Interviewer: The target is large ribosomal subunit protein mL49 from Agaricomycetes, possibly one domain of it: MASPTTASIQPLKQLPYLIRRNANSNLPVYTDIRNAGTRHLLNVRNVEGDIDALARDISSSLFPANTSEATKMRIHTIRSRHLVIQGGRWKNEVMDWLQKRGF

The starting binder is an antibody Fv: VH: EVQLVESGGGLVKPGGSLRLSCAASGFTFSDYFMHWVRQTPEKRLEWVATISNSSFIIYFPDSVKGRFTISRDNAKNSLYLQMNSLRAEDTAVYYCARDAKSIKGDEQGGMDVWGQGTTVTVSS VL: DIVMTQTPLSLSVTPGQPASISCKSSQRLQYGDDDDDLNWYLQKPGQSPQLLIYYASKRASGVPDRFSGSGSGTDFTLKISRVEAEDVGVYYCMQDYTIPPTFGGGTKVEIK

Co-folded model of the target and the binder:
Amino acid sequence: MASPTTASIQPLKQLPYLIRRNANSNLPVYTDIRNAGTRHLLNVRNVEGDIDALARDISSSLFPANTSEATKMRIHTIRSRHLVIQGGRWKNEVMDWLQKRGF
Amino acid sequence: EVQLVESGGGLVKPGGSLRLSCAASGFTFSDYFMHWVRQTPEKRLEWVATISNSSFIIYFPDSVKGRFTISRDNAKNSLYLQMNSLRAEDTAVYYCARDAKSIKGDEQGGMDVWGQGTTVTVSS
Amino acid sequence: DIVMTQTPLSLSVTPGQPASISCKSSQRLQYGDDDDDLNWYLQKPGQSPQLLIYYASKRASGVPDRFSGSGSGTDFTLKISRVEAEDVGVYYCMQDYTIPPTFGGGTKVEIK
């Protein structure tokens, strides 16, 4: 039995981080709208393992280099556990990015 | 034993610079986020800087942003704080501290290991 | 910035008696259903701070069970069930819910 291998994706990843789906079987990616609706934060919550590696991978591959989006994106963490992305309304892009990596 | 040891403090005039070092031992340094925290003469604690295990994520409070830089050398188990354009209000004991969570997955919070501190005095 | 307010500023305790320290935050320290992002530290005389409690109620490694943390949302309490001479020092609460992480002003505990 040969496993089909696509050029870019394996079902079981050797990634140094893990993101589990929430109780509703959804990825834990939440928009957090701060006071007066003027500040949009996108949270990827409860990252297990190496959240620094997750931040690097998203920063380098969510958008092509030198795009407006890649230039605007800012990533930080809360307590080494929650990834916070700012600079745009990118929930669908982040969820798609995670799904393509087997989450 | 897990240990952090700061060095590089001293007396400096306003506008001057200092570089603090923190030597880590007894644990896998590259698995942890690291912090600098300072304690003022009034005994108030202030967070000063955070750096991720690979140095990809770095952040500062507004009070030091643009004047301080943080770095680490994982091969030497060392953490650094470069302080420029020092002001009197930067006078404090500076601690390096380890984030309690390692990349190997324990779900802990806080800063569980602190050094003994190094004193910085900014005075004319 | 989240302001952390501790009361009392100081506390004199007879050895063997309980002690209670309050910490109030200017906003909630809980994201969704997660634990509260509230830590407690003790700084003994001449020493650096040491972690006592994280996530409002979880004892750090090696911390005696006479220390307990409680509370949620914006109101948090550290209790020492029976104060011992080695518990003298300044107690700080700290939030790491948002950037910048901030500390309370401290509560000095002394033996009477």

Where do they meet?

Designer: The site spans a target helix carrying D52, A55 and R56, the loop before it, and a strand and turn from I75 to H82. I mark binder residues HC for heavy chain and LC for light chain, numbered sequentially along each; unmarked residues are the target's. Every structure and outcome here is computed, and none is measured.

Interviewer: The first mutant pairs LC Y31Q with LC Y97W. The first tyrosine rests against target R45, and the second grazes I78. What happens?

Designer: Predicted affinity is about the same, so the starting design remains the baseline, our best so far. The glutamine meets target Y30, the tryptophan takes over R45, and LC D37 gains a hydrogen bond to H82. These exchanges may cancel out.

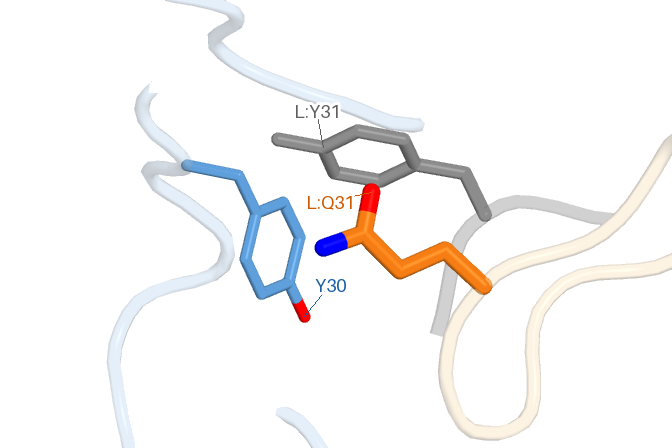
LC Y31Q beside target Y30, with the old side chain gray, the new one orange and the target blue. These views use one predicted model apiece and draw its polar contacts as dashes; the description keeps to bonds found in a majority of the models.

Interviewer: HC E107 forms a salt bridge with target R81. What about HC E107R?

Designer: Predicted affinity hardly moves, and the baseline stays. Two positive charges now sit close together, which suggests the salt bridge contributes little.

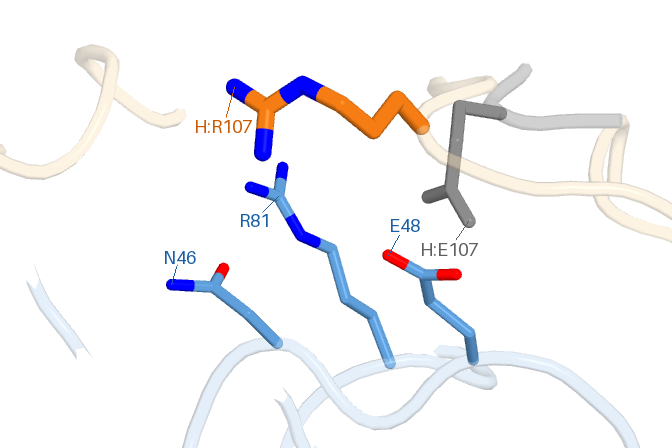
HC E107R with target N46, E48 and R81.

Interviewer: And LC D96T, where the aspartate lies against target R79?

Designer: Predicted affinity decreases sharply, and no reliable bound structure emerges. Threonine is neutral and branched, so the arginine probably loses a partner that suits its charge and shape.

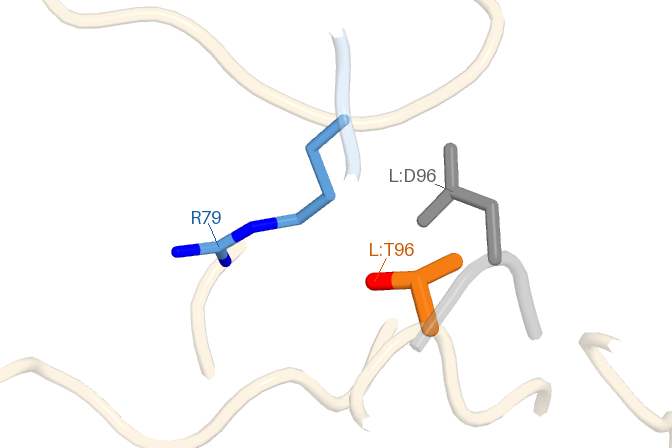
LC D96T with target R79.

Interviewer: Suppose that aspartate changes through LC D96G, alongside HC K101F. The lysine touches target S80 and hydrogen-bonds to the backbone of V47 and S80.

Designer: The pair is predicted to impair binding severely, leaving the binder's placement uncertain. Losing the aspartate again could explain it, though phenylalanine also cannot make the lysine's hydrogen bonds.

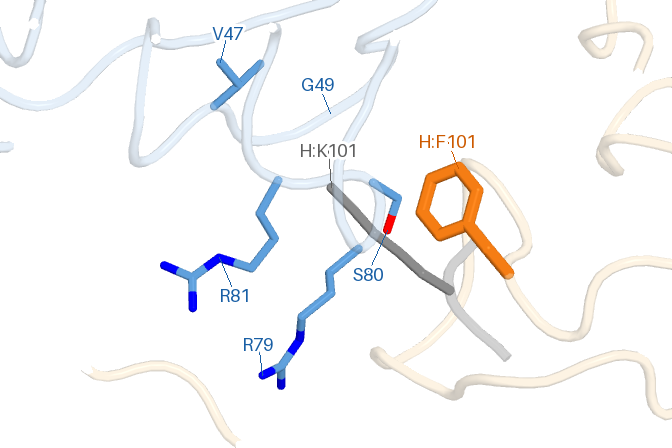
HC K101F with target V47, G49, R79, S80 and R81.

Interviewer: What if HC E107R, replacing the partner of target R81, comes with HC I57F? The isoleucine touches A55 and H76.

Designer: Predicted affinity increases, and this mutant becomes the baseline. The ring keeps those contacts and reaches D52, I75 and T77, while HC N53 gains a hydrogen bond to D50. The arginine again sits near R81. Since it changes little alone, the likelier cause is phenylalanine filling the space between helix and strand.

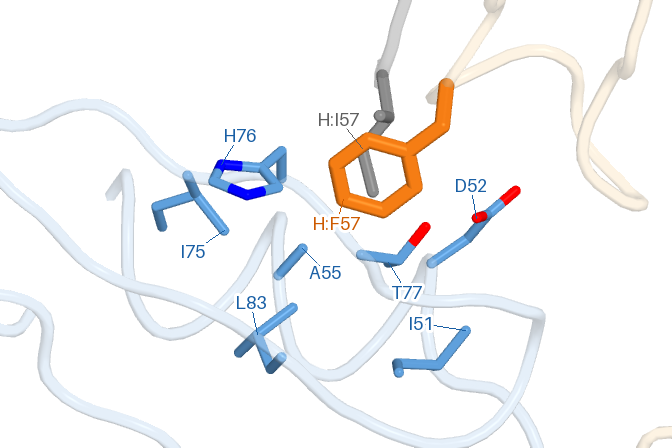
HC I57F with target I51, D52, A55, I75, H76, T77 and L83.

Interviewer: Now take HC F33W, HC I103V and LC P101Y. The phenylalanine touches target I51, R79 and S80, the isoleucine G49 and D50, and the proline nothing consistently.

Designer: Predicted affinity is higher, so all three enter the baseline. Tryptophan lies against T77 and S80, valine keeps D50, and tyrosine finds no steady partner. HC S54 gains a backbone hydrogen bond to R56, although HC K101 loses its bond to V47 and LC D34 its salt bridge to R45. The broader ring may fit better, but no edit can be credited alone.

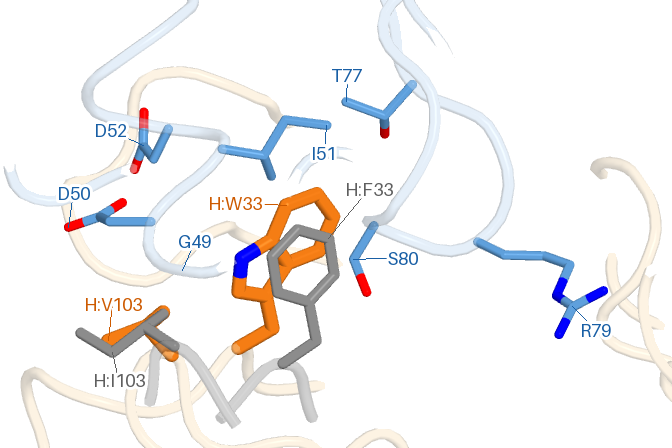
HC F33W and HC I103V with target G49, D50, I51, D52, T77, R79 and S80.

Interviewer: HC S52 hydrogen-bonds to target D52, and LC Y55 now only brushes R79. How do HC S52R and LC Y55Q fare?

Designer: Predicted affinity is much lower, with no dependable model of the complex. Arginine could attract D52 in principle, but may be too bulky here. The light-chain edit could also contribute.

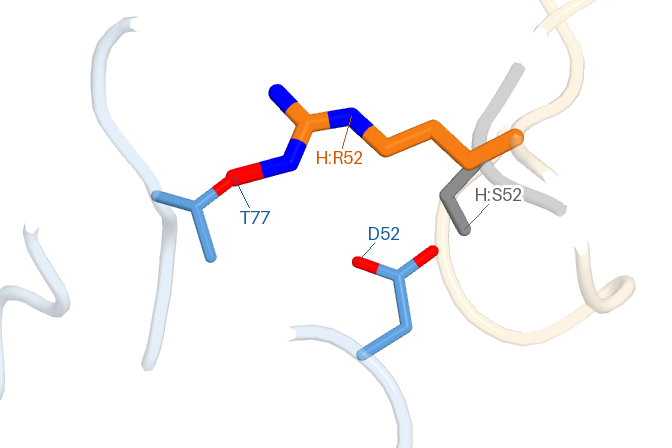
HC S52R with target D52 and T77.

Interviewer: And LC Y55W alone, at that glancing contact with target R79?

Designer: Predicted affinity is essentially unchanged, and the baseline keeps tyrosine. Tryptophan also just skims R79, so its extra surface seems to go unused.

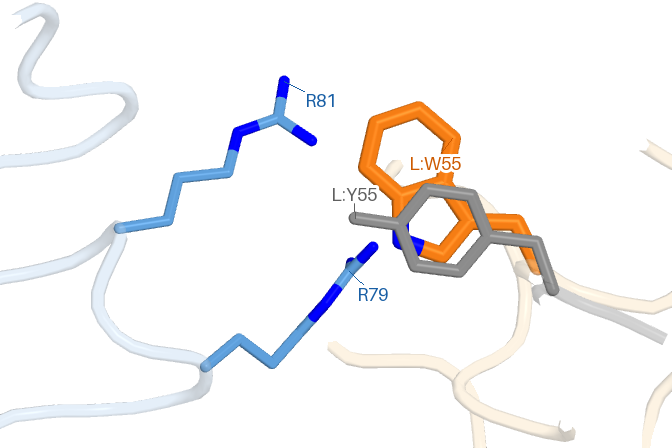
LC Y55W with target R79 and R81.

Interviewer: Consider HC S52T, HC F56N and HC V103T. The serine bonds to target D52, the phenylalanine covers A55, R56 and S59, and the valine touches D50.

Designer: Predicted affinity decreases greatly, and the new contacts cannot be trusted. Threonine might crowd the serine's position, or asparagine might leave the helix uncovered, but these effects are entangled.

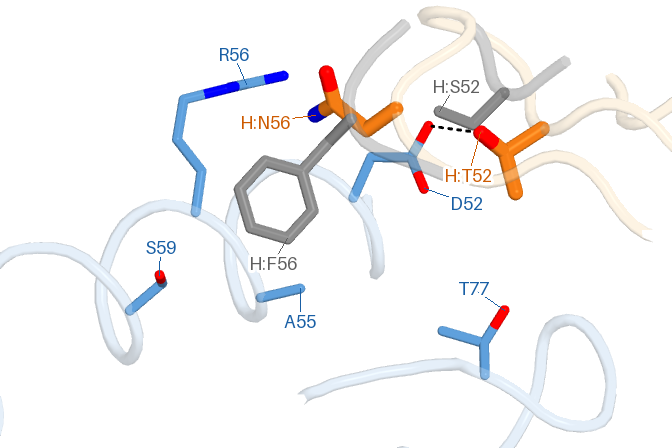
HC F56N and HC S52T with target D52, A55, R56, S59 and T77.

Interviewer: What if the serine stays, while HC F56N and HC V103H change those same contacts with the helix and D50?

Designer: That is also predicted to impair binding severely, again without a credible bound arrangement. Both mutants lose the ring on the helix, which makes it a suspect, but both also replace the valine.

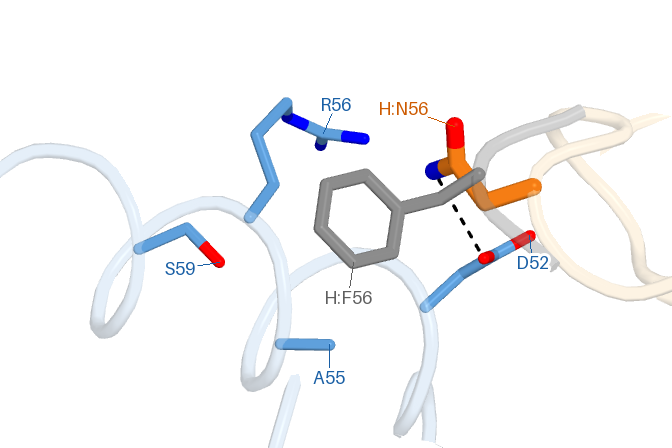
HC F56N with target D52, A55, R56 and S59.

Interviewer: HC R107 leans on target R81 despite their like charges. What does HC R107S do?

Designer: Predicted affinity stays about level, so the baseline retains arginine. Serine scarcely reaches R81, and LC D34 loses its salt bridge to that residue. With negative, positive and neutral side chains faring alike, this position appears tolerant.

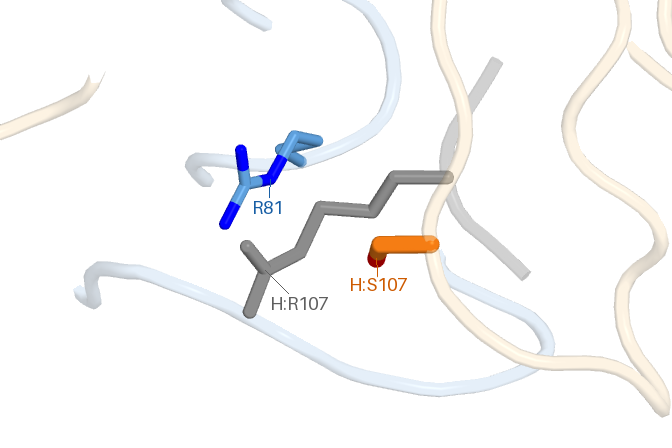
HC R107S with target R81.

Interviewer: How about HC S52N by itself, at the hydrogen bond to target D52?

Designer: Predicted affinity is far lower, and the model finds no convincing placement. Here the position is isolated. Arginine, threonine and asparagine are all larger than serine, so I infer a need for a small hydroxyl side chain in a tight space.

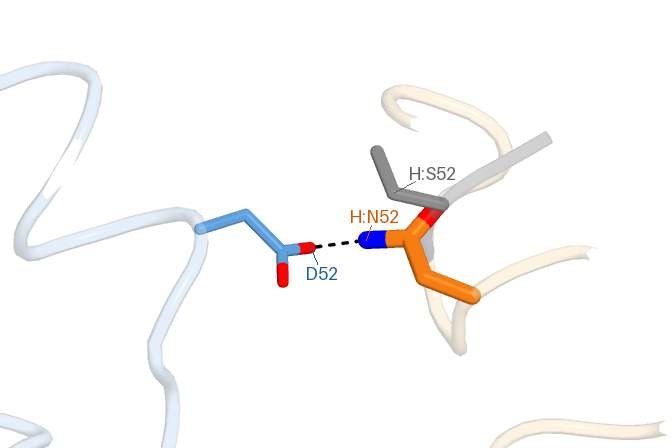
HC S52N with target D52.

Interviewer: LC D35 has a backbone hydrogen bond with target R79. What follows from LC D35Y?

Designer: There is little change in predicted affinity, and the edit is not kept. The tyrosine has no lasting contact, and LC D34 loses its salt bridge to R79. New contacts from LC D37 and LC Y55 to R81 may compensate.

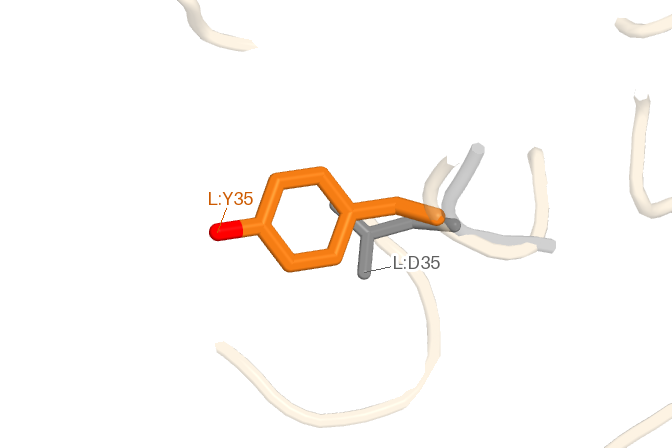
LC D35Y, with no target residue near enough to draw.

Interviewer: Take HC F56Y, HC F57N and LC Y97K together. The first ring covers target A55, R56 and S59, the second spans A55 and I75 through T77, and the tyrosine grazes I78.

Designer: Predicted affinity decreases steeply. HC Y56 still lies on the helix, and LC K97 only brushes I78 and R79. HC N57 hydrogen-bonds to D52 and T77 but gives up A55, I75 and H76, while HC W33 loses T77. The polar bonds may not repay the lost packing, though any of the edits could contribute.

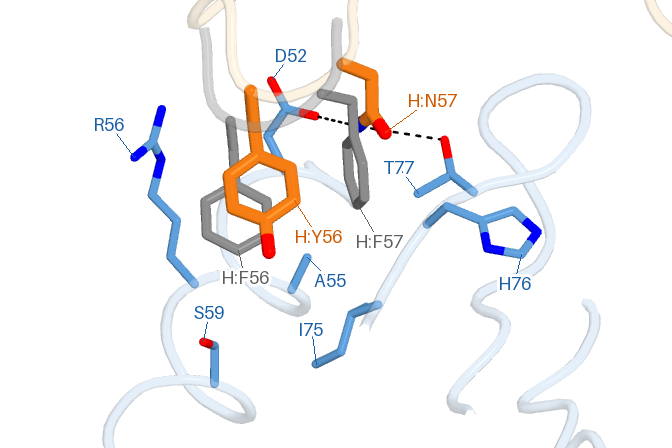
HC F57N and HC F56Y with target D52, A55, R56, S59, I75, H76 and T77.

Interviewer: HC S54 makes both side-chain and backbone hydrogen bonds with target D52 and R56. What about HC S54Q?

Designer: Predicted affinity is lower. The backbone bonds survive, and neighbors add others to D52, but the glutamine side chain merely rests against D52 and R56. Losing the hydroxyl's bonds is the likely cost.

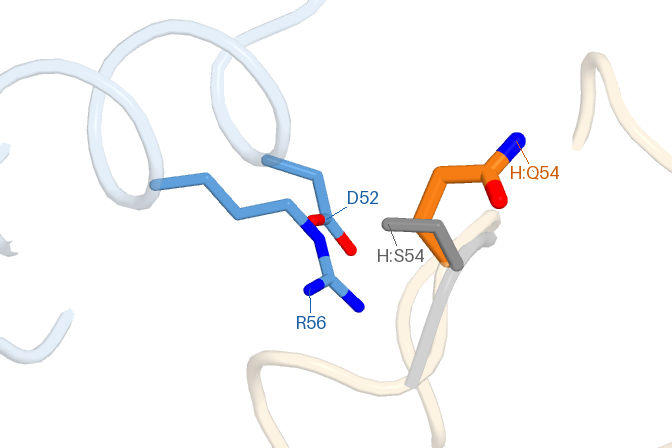
HC S54Q with target D52 and R56.

Interviewer: And LC Y97L alone, replacing the tyrosine that grazes target I78?

Designer: It is predicted to improve binding and joins the baseline. Leucine settles against R79, perhaps because a compact hydrophobic side chain suits the arginine's hydrocarbon stem.

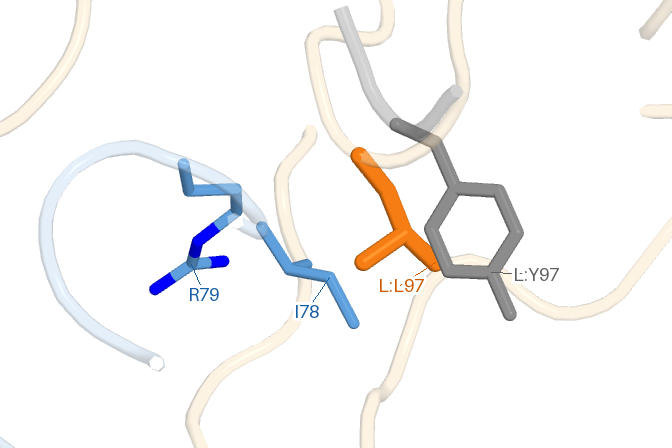
LC Y97L with target I78 and R79.

Interviewer: What of HC N53E, HC F56L and LC D35A? The asparagine bonds to target D50 and touches D52, the phenylalanine covers D52, A55 and R56, and the aspartate has its backbone bond with R79.

Designer: Predicted affinity is much lower, with no trustworthy structure to inspect. Glutamate may be repelled by the two target aspartates, and leucine may cover the helix less well, but neither effect is isolated.

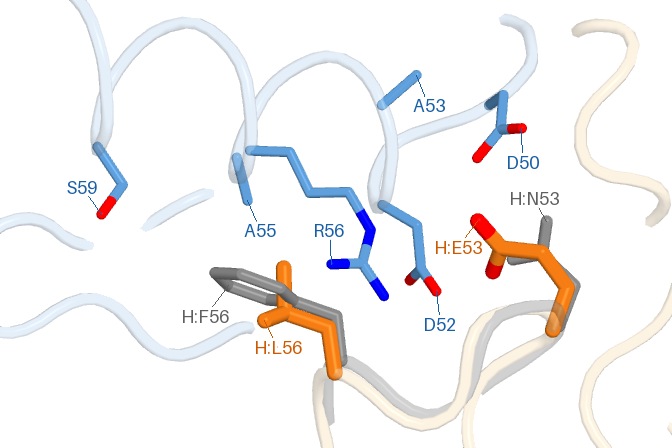
HC F56L and HC N53E with target D50, D52, A53, A55, R56 and S59.

Interviewer: Now consider HC K101Y, LC D34N and LC D37Y. The lysine bonds to the backbone of target S80. Both aspartates form salt bridges with R79 and R81, and LC D34 also bonds to H82.

Designer: Predicted affinity increases, making this the baseline. HC Y101 bonds to the G49 backbone and lies against R81, LC Y37 rests on R79 and bonds to H82, and LC N34 has no steady contact. HC W33 also gains contact with R79, and LC Y31 a bond to R45. Aromatic packing and hydrogen bonds may together outweigh the lost salt bridges.

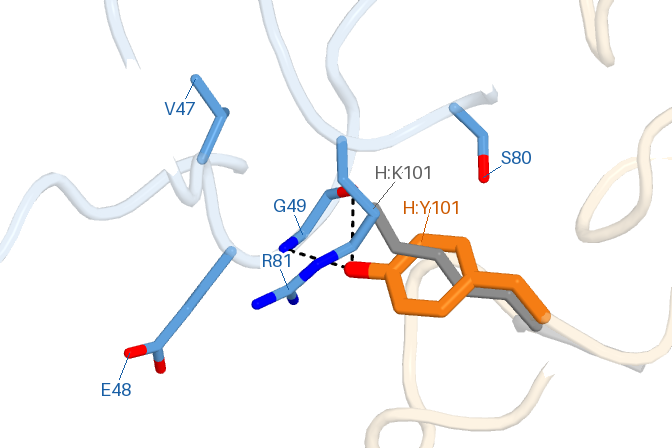
HC K101Y with target V47, E48, G49, S80 and R81.

Interviewer: Which design comes out best overall?

Designer: That one, with far higher predicted affinity than the start and a confidently modelled interface. It carries HC F33W, HC I57F, HC K101Y, HC I103V, HC E107R, LC D34N, LC D37Y, LC Y97L and LC P101Y: VH: EVQLVESGGGLVKPGGSLRLSCAASGFTFSDYWMHWVRQTPEKRLEWVATISNSSFFIYFPDSVKGRFTISRDNAKNSLYLQMNSLRAEDTAVYYCARDAYSVKGDRQGGMDVWGQGTTVTVSS VL: DIVMTQTPLSLSVTPGQPASISCKSSQRLQYGDNDDYLNWYLQKPGQSPQLLIYYASKRASGVPDRFSGSGSGTDFTLKISRVEAEDVGVYYCMQDLTIPYTFGGGTKVEIK

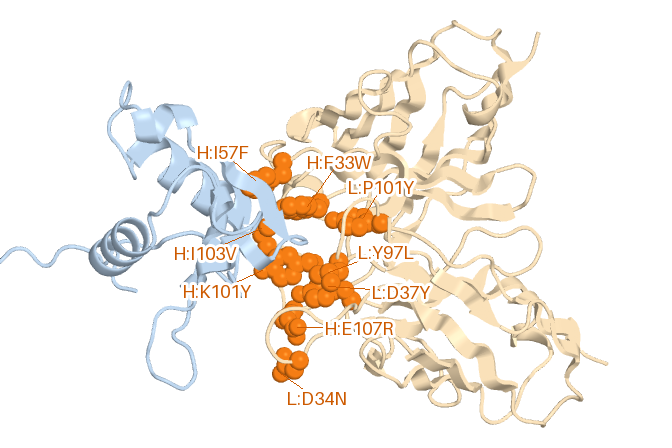
The final complex, with the target pale blue, the binder pale orange and side chains that differ from the start as orange spheres.

Interviewer: So what does this target want from a binder?

Designer: The predictions favor small hydrogen-bonding serines at HC 52 and HC 54, facing target D52, and phenylalanine at HC 57, spanning helix and strand. Near R79 they favor leucine at LC 97 and aspartate at LC 96, which joins HC D99 in salt-bridging that arginine in the final model.

With support only from combined edits, they also favor aromatics at HC 33, HC 56, HC 101 and LC 37, and neutral asparagine at HC 53 beside D50. HC 107, LC 35 and LC 55 tolerate the single edits seen here. The predictions argue against enlarging either serine or removing the charge at LC 96 and, less directly, against trading the rings at HC 56 and HC 57 for small polar side chains.